Scientist: The target is a DUF3806 domain-containing protein from Pseudomonadota. Its sequence is: MNKLLCAFLLLISGAAMSSDQKVYFPSSQDIEALAHQRAVIEKLLSPSDLESKYITAPGKLGTLRAVIAANMFKANQTFELQCMGVVLGDAFVLDMGFHWVVVEDEYGRDFALRYKDTSVIVFPITMISKRVERGETVDVFDLYNGVANGFEEISSKKPNKL

The starting design is an 83-residue minibinder: SEEEARRLARELRRFMRAHGLRRRGFRVFSPGDGGPIVVIIGDADLNNPDFDPDDDGALLDPEDRERFRELLRELVRAILELQ

Backbone model:
């Protein structure tokens, strides 16, 4: 039984179980769905930019900053705003040791990021959209760096003594 | 240690229940069969957690926000140390 069909049936049963969570690798269909979402952003780039700066985490963040600054997507375009969240998630994958996973729980089935081999799970997809939808100014580098600095501080001993 | 992580997970879950923090913003799963502790962080800024009143159902005063931040950071640290 493929994971997508199983996930559909388990969403109904999972809601009845309420506290159980499933975290698993994306299927080929899930990978395709993520690729479709990121393509919404990638279509806005020239082929030259897409093959050069965009393949880096700073280039992905710079692309998102430019899209936000241009007001390319309005607050009611939740799908497109969340596509920016997929690109933000790709930046975490590229530079911070996250990888895409599927989380299935009482709230449904969602793409998320697992931090390395730990059981720490992060949802990047709504980080931009929820702020834009609240009418907030979004600085994607501040969002990214806040996450990165927090995990770096916790993952390593600070050189600063008490 | 795994024991410290489970204790912190129980403390954080009690704190979250007491303050109505039950949505995607922050989730801690600690299975009763001894399976792995799973921490789900909806907005991953561990130094400035974003509480969404529409999603979480509660607003924390500054003292409770600081306590939550410290509990969350300690739990994440304990989980990362299990690696």
């Amino acid at each position: 039984m493929n994971k997508l069909l199983c996930a559909f049936l388990l969403l109904i049963s999972g809601a009845a179980m309420s506290s159980d969570q499933k975290v698993y690798f994306p299927s080929s269909q899930d990978i395709e769905a993520l690729a479709h979402q990121r393509a919404v952003i990638e279509k806005l780039l020239s082929p030259s930019d897409l093959e050069s700066k965009y393949i880096t985490a700073p280039g992905k963040l710079g692309t998102l900053r430019a899209v936000i600054a241009a007001n390319m997507f309005k607050a009611n375009q939740t799908f497109e705003l969340q596509c920016m969240g997929v690109v933000l998630g790709d930046a975490f994958v590229l530079d911070m040791g996250f990888h895409w996973v599927v989380v299935e729980d009482e709230y449904g089935r969602d793409f998320a990021l697992r931090y390395k081999d730990t059981s720490v799970i992060v949802f990047p997809i709504t980080m931009i959209s929820k702020r834009v939808e609240r009418g907030e100014t979004v600085d994607v580098f501040d969002l990214y760096n806040g996450v990165a600095n927090g995990f770096e501080e916790i993952s390593s001993k600070k050189p600063n003594k008490l | 240690s795994e024991e410290e992580a489970r204790r912190l997970a129980r403390e954080l879950r009690r704190f979250m229940r007491a303050h109505g923090l039950r949505r995607r913003g922050f989730r801690v799963f600690s299975p009763g069969d001894g399976g792995p502790i799973v921490v789900i962080i909806g907005d991953a800024d561990l130094n400035n957690p974003d509480f969404d009143p529409d999603d979480d159902g509660a607003l924390l005063d500054p003292e409770d926000r600081e306590r939550f931040r410290e509990l969350l950071r300690e739990l994440v640290r304990a989980i990362l140390e299990l690696q």

Where does it sit?

Colleague: Along a target strand and the neighbouring helices and loops. All structures and effects on binding here are computed, not measured, and may be mistaken.

Scientist: The first variant is Val38Thr/Gly42Pro. Binder Val38, on the second strand, grazes target Gln21, Ser119 and Ile121, while Gly42, in the following loop, grazes target Phe123 and Met127. What happens?

Colleague: It ranks far better than the start and becomes the running best, on which later changes build. Thr38 rests against target Ser119, and the Pro42 backbone hydrogen-bonds to target Lys130. Proline may stiffen the loop in a useful shape, though either change could be responsible.

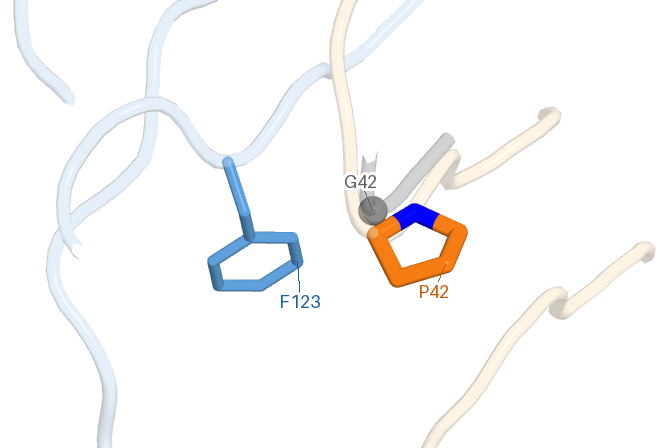
Gly42Pro is shown near target Phe123, with the old side chain gray, the new one orange and target residues blue. In every panel, a dashed line is a polar contact in that particular model; only those that persist from model to model count as bonds in the text.

Scientist: What about Arg27Asp/Ala44Ile? Arg27, on the binder's first strand, forms a salt bridge with target Asp105, and loop residue Ala44 nestles against target Val122, Met127 and Val147.

Colleague: That scores far below the running best. No reliable pose emerges, so the new contacts are unknown. Aspartate may repel Asp105, and isoleucine may be too bulky for alanine's niche.

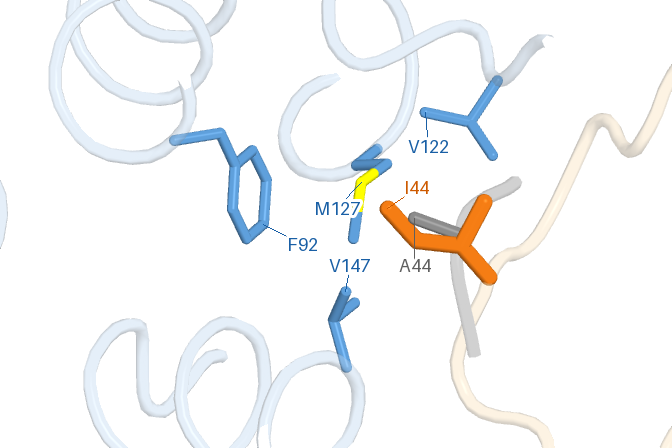
Ala44Ile is shown with target Phe92, Val122, Met127 and Val147.

Scientist: And Ile79Trp/Leu80Arg, on the binder's second helix? Ile79 touches target Val120, and Leu80 touches target Tyr115 and Thr118.

Colleague: It is predicted to bind far worse, and its placement is uncertain. A large ring and a charge probably fit poorly on this mostly nonpolar patch.

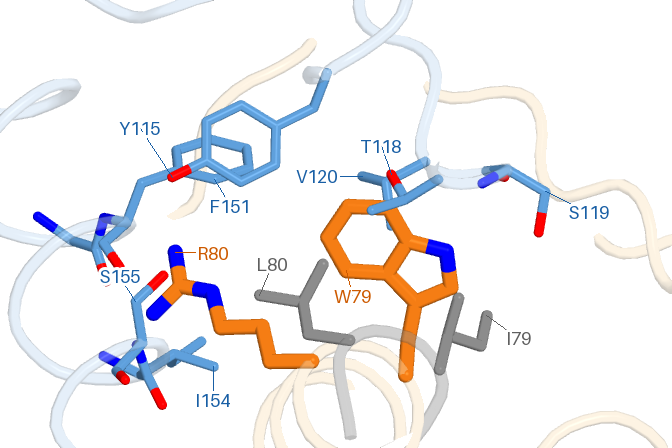
Ile79Trp/Leu80Arg is overlaid on the earlier design's pose near target Tyr115, Thr118, Val120 and Ile154.

Scientist: Next is Ala44Gly/Glu81Ala. Ala44 sits in that same niche, and Glu81, on the second helix, has no lasting target contact.

Colleague: This ranks better, and both changes carry forward. Gly44 only brushes target Val122, Val147 and Phe151, and Ala81 stays clear of the interface. The backbone hydrogen bond to target Phe123 shifts from binder Ile41 to Pro42. Glycine may let the loop settle differently, although removing the charge at 81 could also matter.

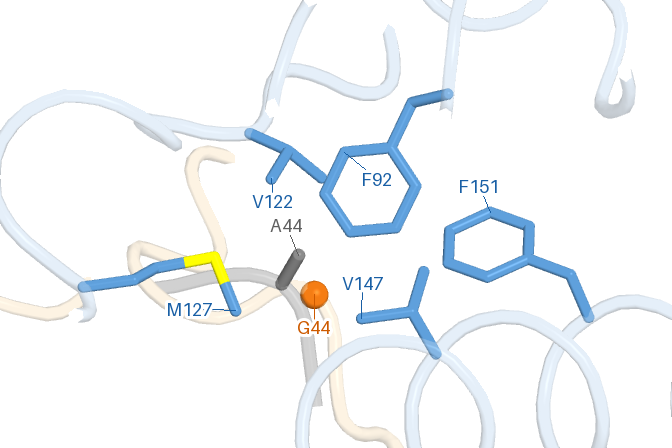
Ala44Gly is shown with target Val122, Met127, Val147 and Phe151.

Scientist: How does Pro42Glu/Asn47Gln fare? Pro42 has that backbone bond, and Asn47, further along the loop, hydrogen-bonds to target Glu153.

Colleague: It scores below the running best. Glu42 keeps the backbone bond, lies against target Phe123, hydrogen-bonds to Thr126 and forms a salt bridge with Lys130. Gln47 keeps its bond and reaches target Gly150, while binder Asp43 loses target Met127. These mostly richer contacts don't explain the drop; proline's rigidity may be worth more.

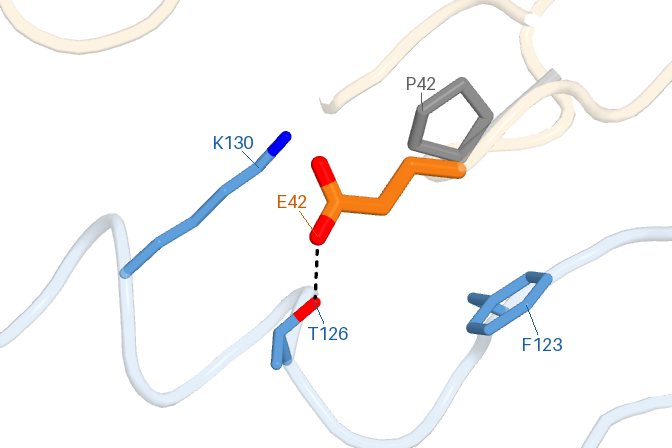
Pro42Glu is shown with target Phe123, Thr126 and Lys130.

Scientist: Consider Phe29His/Ile41Asp. Phe29, on the first strand, leans on target Gln21, and Ile41, on the second, pairs its backbone with target Ile121.

Colleague: The pair is predicted to impair binding greatly, leaving no dependable pose. Aspartate is a poor strand former and would put a charge near target Val120, which might disrupt the pairing. Histidine may contribute too.

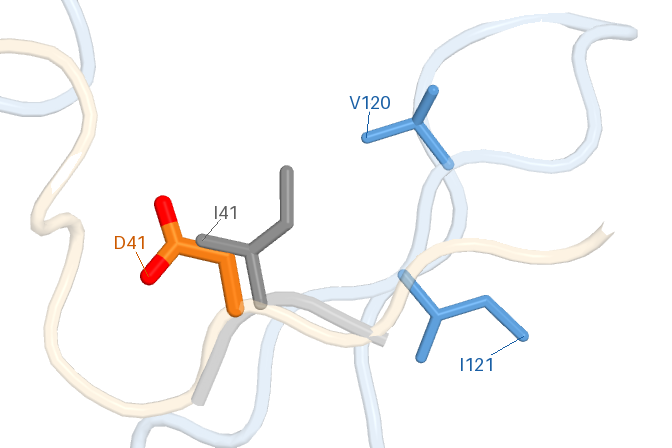
Ile41Asp is shown with target Val120 and Ile121.

Scientist: What of Ile41Val/Arg77Phe? Ile41 makes that pairing, and Arg77, on the second helix, lies against target Ile154.

Colleague: It ranks about the same, so the running best stays. Val41 preserves the backbone bond, as suits another branched, strand-friendly residue. Phe77 touches target Ile154 and Lys157 without evident benefit.

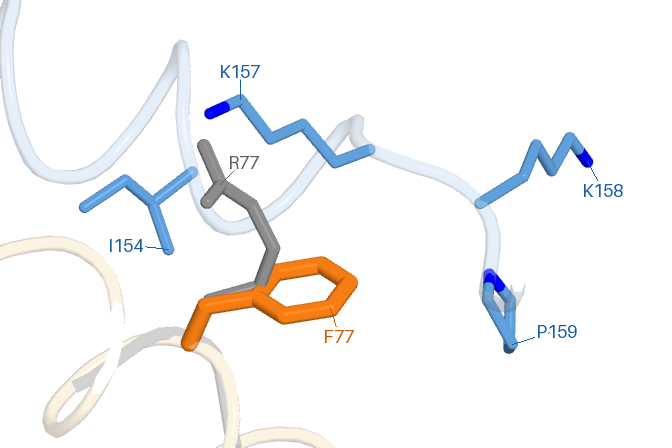
Arg77Phe is shown with target Ile154, Lys157, Lys158 and Pro159.

Scientist: And Asp52Glu/Gln83Asn? Loop residue Asp52 forms a salt bridge with target Arg134, and the binder's terminal Gln83 meets target Asp117 and Thr118.

Colleague: Predicted binding is essentially unchanged, and neither is kept. Glu52 retains the bridge and also rests against Arg134, while the shorter Asn83 hardly reaches Asp117. Both changes conserve the chemistry, which may explain the tie.

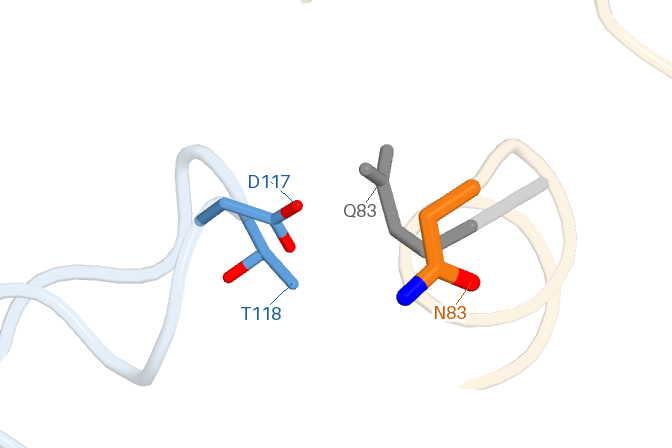
Gln83Asn is shown with target Asp117 and Thr118.

Scientist: Then comes Asp45Asn/Leu80Ile. Loop residue Asp45 touches target Gly146, and Leu80 now contacts target Tyr115, Thr118 and Ile154.

Colleague: It scores level with the running best and is set aside. Asn45 still touches Gly146, while Ile80 keeps only Tyr115. Both positions seem to tolerate a similarly sized replacement.

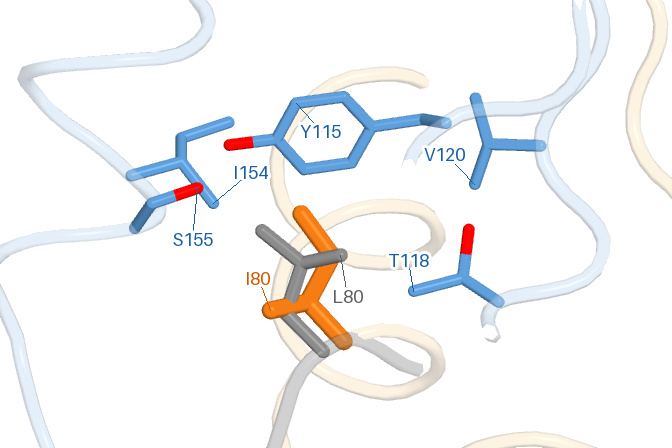
Leu80Ile is shown with target Tyr115, Thr118, Val120 and Ile154.

Scientist: What about Phe29Tyr/Leu80Ile? Phe29 rests on target Gln21, and Leu80 has the contacts just described.

Colleague: This variant is predicted to bind better and becomes the running best. Tyr29 keeps Gln21, lies against target Asp105 and hydrogen-bonds to both Asp105 and Glu106. Binder Thr38 gains a hydrogen bond to Gln21, and Ile80 again touches Tyr115. Since Leu80Ile was part of a tie before, the new hydroxyl plausibly helps by reaching the acidic loop, though Phe29Tyr is not seen alone.

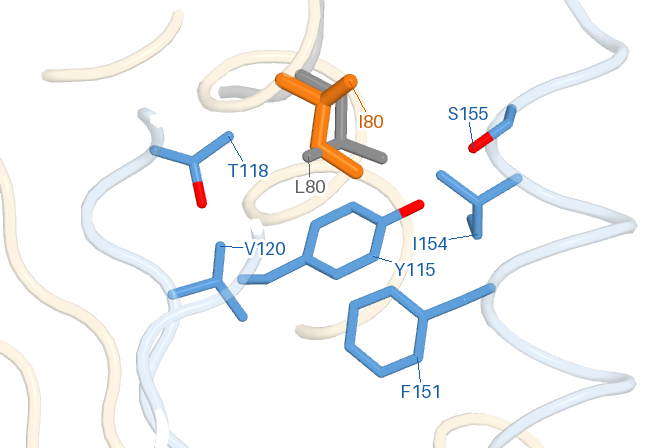
Leu80Ile is shown with target Tyr115, Thr118, Val120, Phe151 and Ile154.

Scientist: How about Ile40Asp/Ala81Glu? Ile40, on the second strand, covers target Ile121 and Phe123, and Ala81 has no stable contact.

Colleague: It ranks far worse. Asp40 touches Phe123 and hydrogen-bonds to target Gln21, but loses Ile121 and sits near the negative target Asp105. Binder Tyr29 loses its bond to target Glu106, and Glu81 finds no partner. Repulsion and lost hydrophobic cover are likely costs, though Glu81 could add to them.

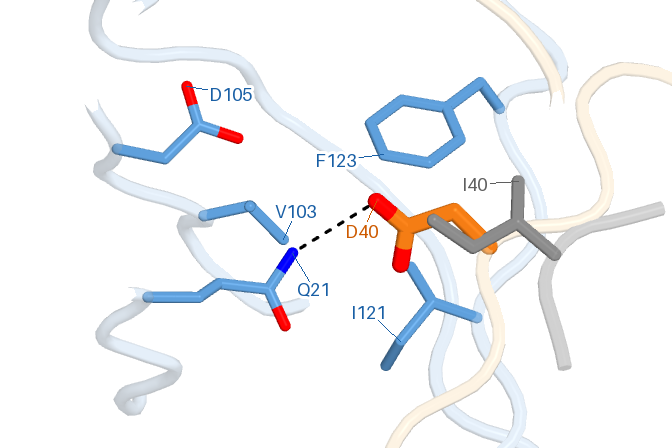
Ile40Asp is shown with target Gln21, Asp105, Ile121 and Phe123.

Scientist: And Asp45Asn/Asp54Ala? Asp45 meets target Gly146, while Asp54, also in a loop, makes no consistent contact.

Colleague: The ranking hardly moves, and the running best stands. Asn45 keeps Gly146, Ala54 stays unengaged, and binder Leu46 and Val76 pick up target Ile154. Neither charge appears essential.

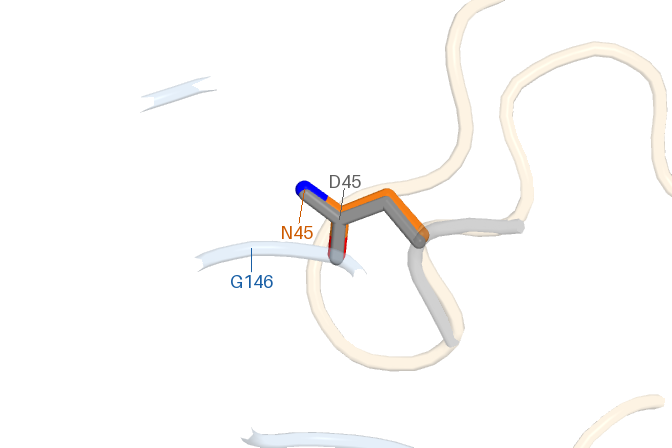
Asp45Asn is shown with target Gly146.

Scientist: What does Ile40Asp/Pro53Ala do? Ile40 lies over target Ile121 and Phe123, and loop residue Pro53 touches target Arg134.

Colleague: It is predicted to impair binding. Asp40 again bonds to target Gln21 and sits close to Asp105, which loses its salt bridge with binder Arg27. Ala53 lets go of Arg134, and binder Arg22 and Arg24 lose target Tyr107. Two setbacks sharing Asp40 suggest that an acid is unwelcome there, although both include another change.

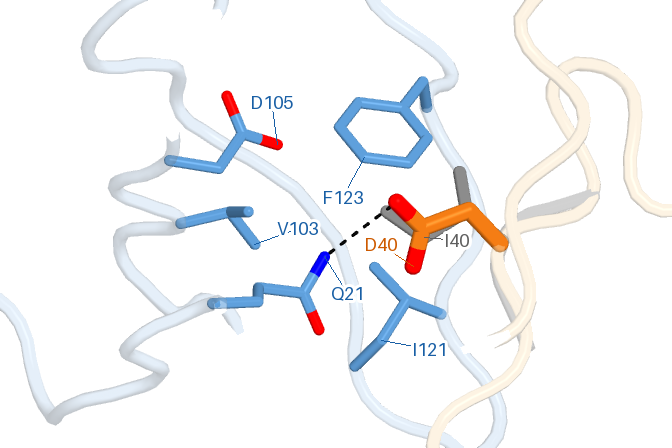
Ile40Asp is shown among target Gln21, Val103, Asp105, Ile121 and Phe123.

Scientist: Take Asp43Ile/Asp45Glu. Loop residue Asp43 touches target Met127 and forms salt bridges with Lys130 and Arg131, and Asp45 sits against target Gly146.

Colleague: That scores far below the running best, with no trustworthy pose. Removing the acid that faces those positive residues is a plausible cause, but the longer side chain at 45 cannot be excluded.

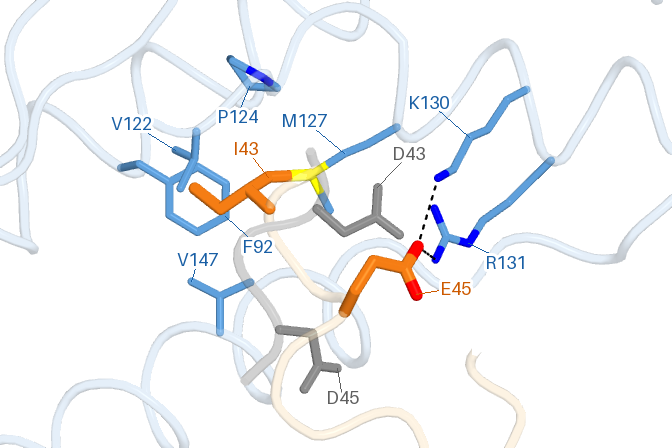
Asp43Ile/Asp45Glu is shown with target Met127, Lys130, Arg131 and Val147.

Scientist: And Ile40Met/Asp43Glu? Ile40 covers target Ile121 and Phe123, and Asp43 holds those salt bridges.

Colleague: It ranks worse. Met40 keeps both partners and adds target Gln21 and Val103, while Glu43 keeps the bridges. Elsewhere, some contacts appear, but binder Arg24, Tyr29 and Thr38 each lose one, with target Tyr107, Asp105 and Gln21 respectively. The contacts give no clear explanation; longer, more flexible side chains may fit less precisely.

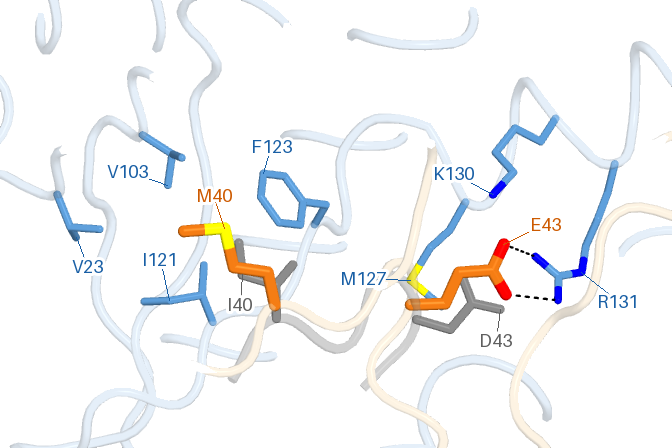
Ile40Met/Asp43Glu is shown with target Val103, Ile121, Phe123, Lys130 and Arg131.

Scientist: Which design is best overall?

Colleague: The one carrying Phe29Tyr/Val38Thr/Gly42Pro/Ala44Gly/Leu80Ile/Glu81Ala. It ranks far better than the start, with a confidently predicted interface. Its sequence is: SEEEARRLARELRRFMRAHGLRRRGFRVYSPGDGGPITVIIPDGDLNNPDFDPDDDGALLDPEDRERFRELLRELVRAIIALQ

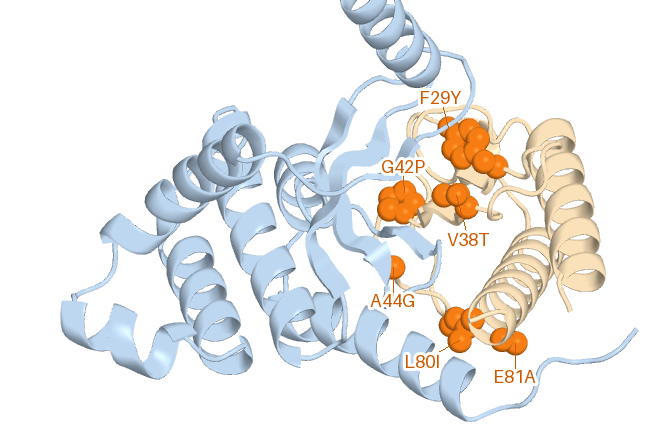
The final complex is shown with the target pale blue, the binder pale orange and side chains that differ from the start as orange spheres.

Scientist: So what does this target want from a binder?

Colleague: The predictions favor backbone pairing of binder Val39, Ile41 and Pro42 with target Ser119, Ile121 and Phe123. Because changes came in pairs, the side-chain preferences are inferences: isoleucine at 40, isoleucine or valine at 41, and a loop with proline at 42 and glycine at 44.

Around that core, they favor complementary chemistry. Binder Asp43 and Asp50 face target Lys130 and Arg131, binder Arg27 and Tyr29 engage the acidic loop around target Asp105, and binder Thr38 bonds to target Gln21. Medium-sized aliphatic residues at binder 79 and 80 cover target Val120 and Tyr115.

They disfavor variants with acids at binder 27, 40, 41 or 42, bulk at 44, a hydrophobic residue at 43, longer side chains at 40 and 43 together, or tryptophan at 79 combined with arginine at 80.